# Mutating a minibinder against Bacillus subtilis HxlR

A proline at the end of a loop of prolines and valines stood out in this site on HxlR, an HTH-type transcriptional activator. Its rigid, nonpolar ring met both the first and second helices of a 94-residue minibinder.

Target sequence: MSRMDDKRFNCEKELTLAVIGGKWKMLILWHLGKEGTKRFNELKTLIPDITQKILVNQLRELEQDMIVHREVYPVVPPKVEYSLTPHGESLMPILEAMYEWGKGYMELIDIDKNVMKESL

Starting binder: DEELENLSPEDAFKLLAKAHKKFAKKNGLSKEETRKYYLKLVDYFAEAQEEGDVSLTKNFIKNFFDRLGDDFSGKSADEFYEALLEAYKEAQAQ

That proline was target Pro78, and its loop began at Pro74. Binder Glu10, Phe13 and Lys14 in helix 1, and Leu39, Val42 and Phe45 in helix 2, lay against the loop, while binder Glu50 reached a neighboring patch containing target Arg60 and Arg70.

All structures and binding effects described here were computed, and none was measured. Each mutant was made from and compared with the reference, the best design up to that point.

## 1. Val42Tyr + Glu51Gln

In binder helix 2, Val42 rested on target Pro74 and Pro78, and Glu51 grazed target Gln52 and Val56. The double mutant underperformed badly in silico and could not be placed reliably on HxlR. Tyrosine may have been too bulky beside the loop, although the two mutations' effects could not be separated.

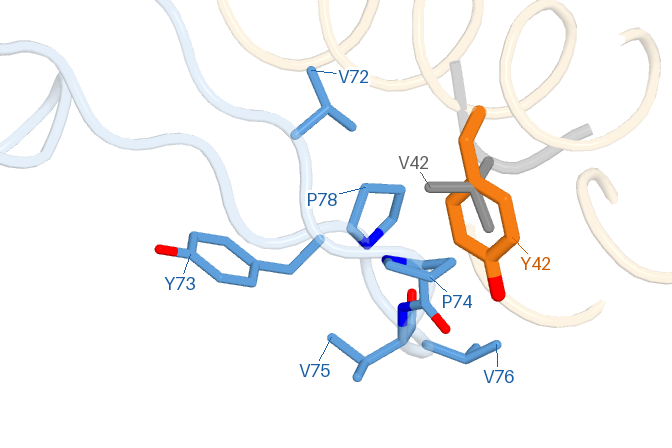
Val42Tyr beside target Val72 through Val76 and Pro78, with the old side chain gray, the new one orange and target residues blue. Each close-up shows one of several predicted models, with close polar atoms joined by dashes; the text goes by what most predictions agree on, which may be fewer bonds.

## 2. Leu39Asp

Binder Leu39, in helix 2, leaned on target Pro74. With aspartate there, predicted binding was essentially unchanged, and the starting design remained the reference. Asp39 made no lasting contact, while binder Pro9 and Gln49 settled against target Pro77. Either the leucine contributed little or the new packing made up for it.

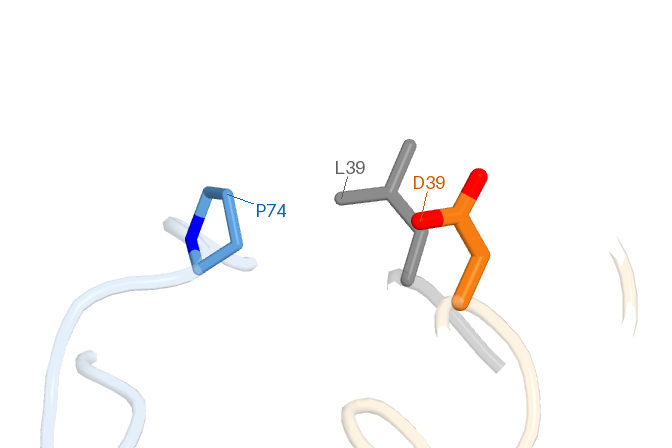
Leu39Asp shown with target Pro74.

## 3. Glu51Tyr

Tyrosine replaced binder Glu51, which only brushed target Gln52 and Val56. The result was a predicted loss, with no dependable model of the complex. The glutamate's faint contacts did not explain this; perhaps its charge suited the arginine-bearing site, or the ring was hard to accommodate.

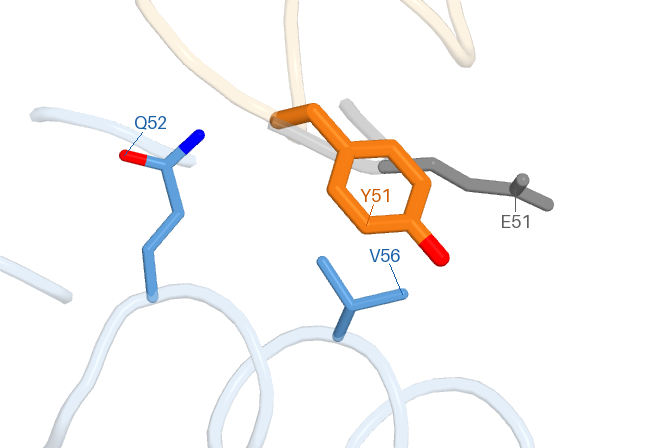
Glu51Tyr near target Gln52 and Val56.

## 4. Ala46Glu

Binder Ala46, in helix 2, lay just within reach of target Arg70, Val72, Pro78 and Val80. Glutamate brought a large predicted loss and left the binding mode uncertain. Despite the nearby arginine, this mostly nonpolar space was probably too tight for a longer side chain whose charge is costly to bury.

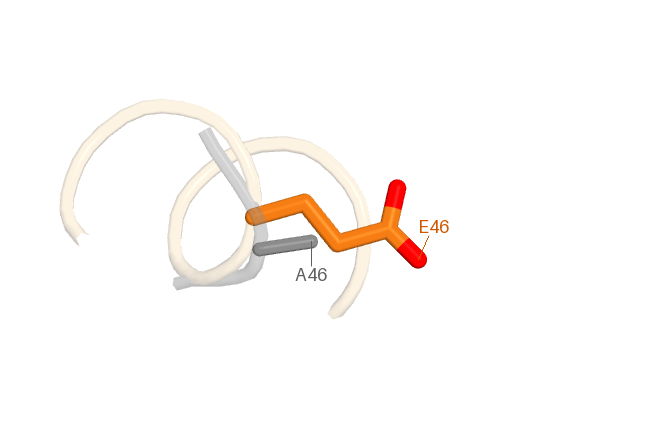
Ala46Glu, with the old binder laid onto the new pose and no target residue close enough to draw.

## 5. Val42Ala

Binder Val42, which touched target Pro74 and Pro78, was shortened to alanine. The mutant roughly matched the reference in silico and was not kept. Ala42 held only Pro78, and binder Lys14 left target Val76. However, binder Phe13 gained target Pro77, binder Arg35 reached Pro74, and binder Tyr38 hydrogen-bonded to the backbone of target Val75. These adjustments may have offset the missing methyl groups.

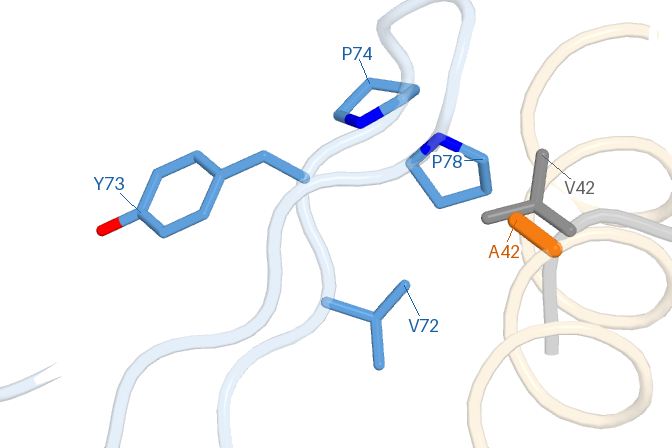
Val42Ala with target Val72, Tyr73, Pro74 and Pro78.

## 6. Lys14Ile

In binder helix 1, Lys14 lay against target Val76. The isoleucine mutant underperformed in silico. Ile14 still met Val76, binder Glu10 shifted from target Pro77 to Val76, and binder Val42 picked up target Val72. These contacts offered no clear explanation, but a more hydrophobic partner for a valine was evidently no automatic advantage.

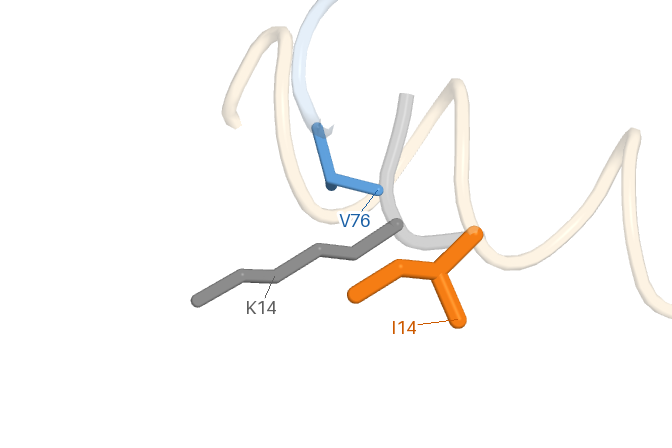
Lys14Ile next to target Val76.

## 7. Leu39Lys

Lysine took the place of binder Leu39, the neighbor of target Pro74. A predicted loss followed, and the binder's position became uncertain. Since aspartate had been tolerated here, removing the leucine was unlikely to be the whole cause. A long, positively charged side chain may have been ill suited to a site already carrying arginines.

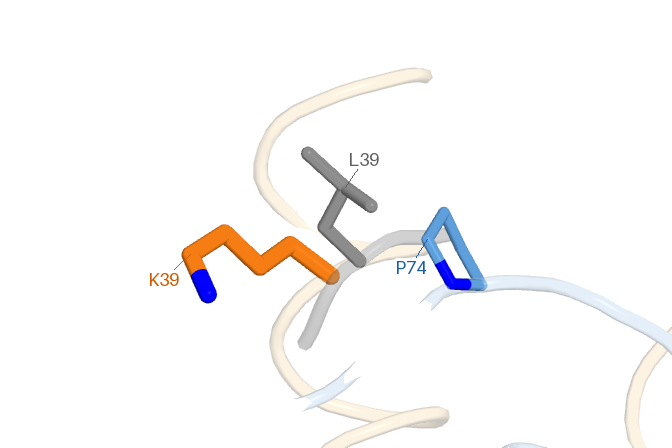
Leu39Lys alongside target Pro74.

## 8. Glu50Ile

Binder Glu50, in helix 2, nestled against target Phe40, Val80 and Tyr82. It also formed salt bridges with target Arg60 and Arg70, a hydrogen bond to Tyr82 and a backbone hydrogen bond with target Gln52. Isoleucine caused a large predicted loss, and no trustworthy arrangement emerged. Hydrophobic packing presumably could not replace the carboxylate's charge pairing and hydrogen bonding.

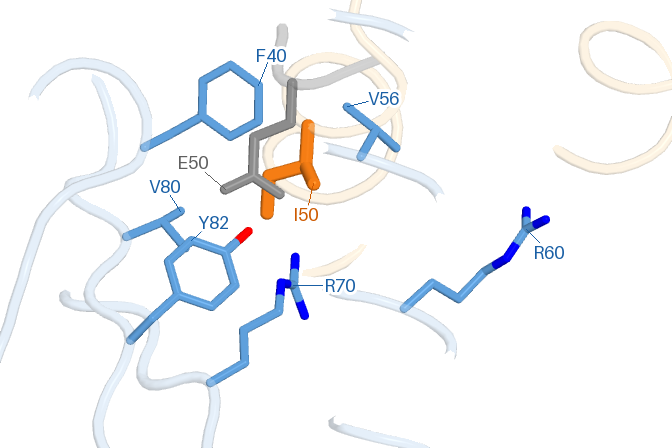
Glu50Ile among target Phe40, Val56, Arg60, Arg70, Val80 and Tyr82.

## 9. Glu50Trp

The same binder glutamate, set among the target's arginines and aromatic rings, became tryptophan. This mutant underperformed severely in silico, again without a well-defined complex. Tryptophan can stack against arginine or aromatic side chains, but it carries no charge. Together with the isoleucine result, this suggested that the patch favored an acidic partner.

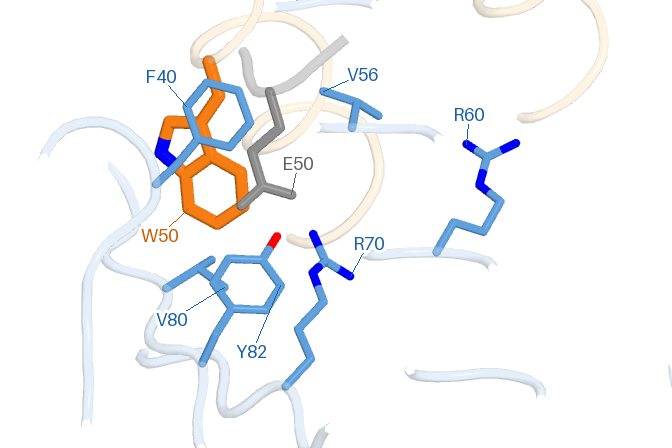
Glu50Trp with target Phe40, Val56, Arg60, Arg70, Val80 and Tyr82.

## 10. Asp43Glu

Binder Asp43, in helix 2, made only glancing contact with Val72 on a target strand. Lengthening it to glutamate gave a large predicted gain, and this mutant became the reference. Glu43 formed a salt bridge with target Arg70 and rested against Val72. The extra methylene probably carried the same charge within reach of the arginine while offering the valine more nonpolar surface.

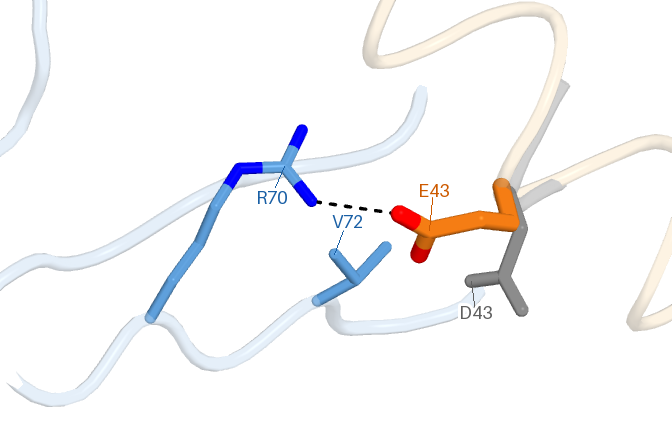
Asp43Glu beside target Arg70 and Val72.

## 11. Ala46Tyr

In the new reference, binder Ala46 sat against target Val72. With tyrosine there, the design underperformed by a wide margin in silico and had no reliable placement. Both a charged and an aromatic replacement had now fared poorly, pointing to size as the likely shared problem: alanine may have let helix 2 lie close to the strand.

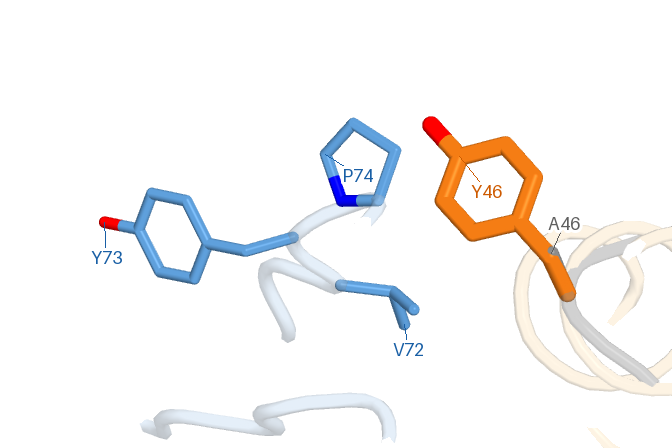
Ala46Tyr, with the old binder laid onto the new pose, near target Val72, Tyr73 and Pro74.

## 12. Glu10Tyr

Binder Glu10, which touched target Pro77 from helix 1, was changed to tyrosine. The predicted loss was large. Tyr10 covered target Val76 and Pro77, while binder Lys14 lost Val76. Farther away, binder Gln49 and Gly52 gained backbone hydrogen bonds with target Gln52, and binder Glu51 met target Val56. The added contacts did not account for the outcome, though they may have reflected a shift into a less favorable position.

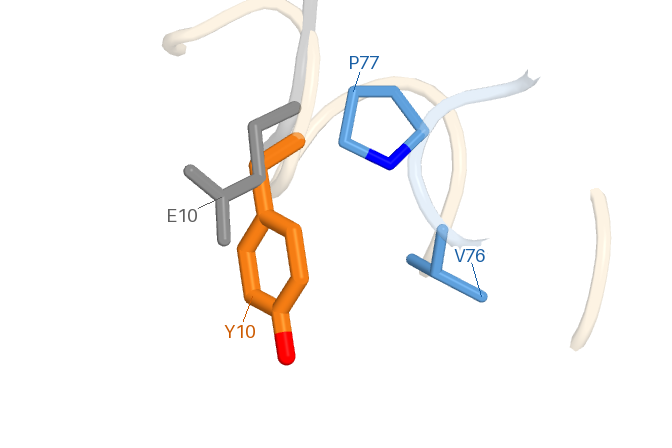
Glu10Tyr at target Val76 and Pro77.

## 13. Val42Leu

Leucine replaced binder Val42 against target Pro74 and Pro78. In silico, the mutant greatly underperformed the reference. Leu42 kept both prolines and added target Val72. Binder Ala46 met Pro78, binder Glu47 paired with target Arg60, and binder Glu51 reached target Val56, but binder Glu10, Lys14 and Leu39 all lost their loop contacts. Extra bulk may have levered the binder off the loop, consistent with the tolerated alanine and the loss in the tyrosine-containing double mutant.

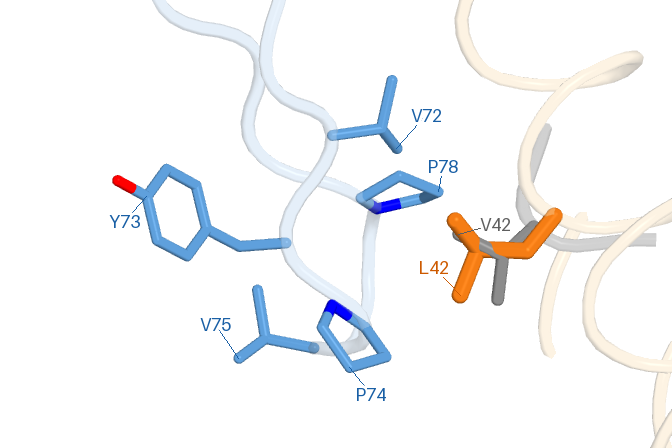
Val42Leu with target Val72 through Val75 and Pro78.

## 14. Ser76Ala

Binder Ser76 lay in helix 4 and had no persistent contact with HxlR. Alanine produced a slight predicted gain and was carried forward alongside Glu43. The new residue did not engage the target either, so contacts could not explain the change. Alanine's greater helix propensity may have steadied the binder's fold.

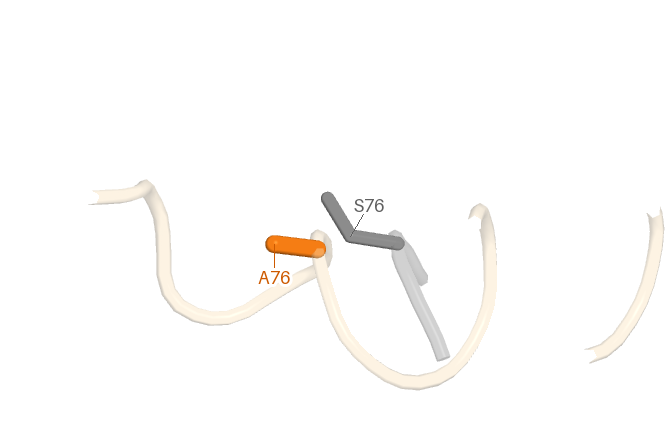
Ser76Ala, with no target residue near enough to be drawn.

## 15. Gln49Asp

Binder Gln49, in helix 2, skimmed target Gln52, Pro77 and Pro78. Changing it to aspartate led to a predicted loss. Asp49 kept a faint contact with Gln52 but no longer reached the prolines, although binder Phe13 gained Pro77. A short, charged side chain was probably a poor match for those nonpolar rings.

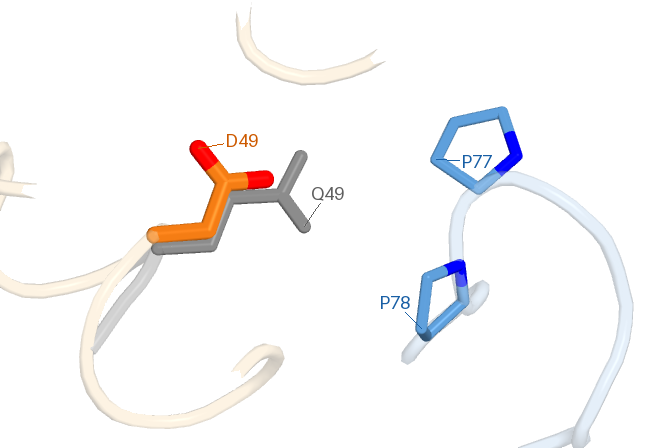
Gln49Asp near target Pro77 and Pro78.

## 16. Glu47Asp + Gln49Met

In binder helix 2, Glu47 scarcely reached target Arg60 and Arg70, while Gln49 lightly touched target Gln52, Pro77 and Pro78. The double mutant outperformed the reference in silico and replaced it. Asp47 formed salt bridges with both arginines, Met49 lay across both prolines, and binder Glu43 renewed its packing against target Val72. The shorter acid may have positioned its charge better, and flexible, nonpolar methionine plausibly suited the rings as aspartate had not. Neither mutation was tested alone, so the gain belonged to the pair.

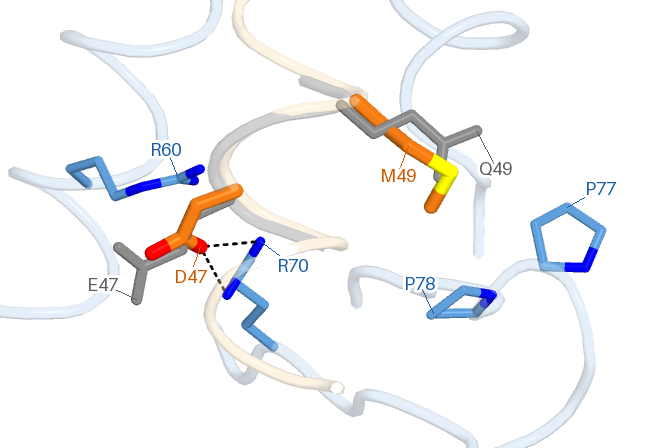
Glu47Asp + Gln49Met with target Arg60, Arg70, Pro77 and Pro78.

## The final design and what HxlR favored

The best design carried Asp43Glu + Glu47Asp + Gln49Met + Ser76Ala. It far outperformed the starting binder in silico, and its interface was predicted with confidence.

Final binder: DEELENLSPEDAFKLLAKAHKKFAKKNGLSKEETRKYYLKLVEYFADAMEEGDVSLTKNFIKNFFDRLGDDFSGKAADEFYEALLEAYKEAQAQ

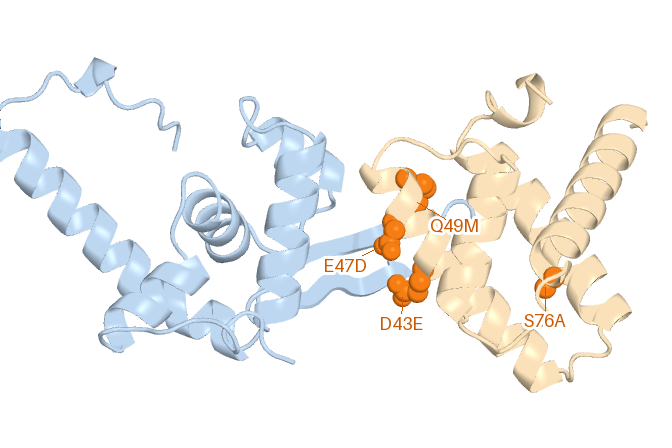
The whole final complex, with the target pale blue, the binder pale orange and side chains that differ from the start as orange spheres.

The predictions favored an acidic stripe along binder helix 2, with Glu43, Asp47 and Glu50 facing the target's Arg60 and Arg70 patch. Reach appeared to matter as well as charge: glutamate was much preferred to aspartate at position 43, and neither hydrophobic replacement could stand in for Glu50.

Around the target's proline-rich loop, the favored design supplied nonpolar packing from binder Pro9, Phe13, Leu39, Val42, Phe45 and Met49, although Pro9 and the phenylalanines were never varied. Binder Glu10 and Lys14 also lined the loop and were preferred to the more hydrophobic residues tried there.

Where helix 2 passed target Val72 and the loop, the predictions favored small side chains: alanine at binder position 46 and valine or alanine at 42. They argued against added bulk at either position, lysine at 39, aspartate at 49 and tyrosine at 51.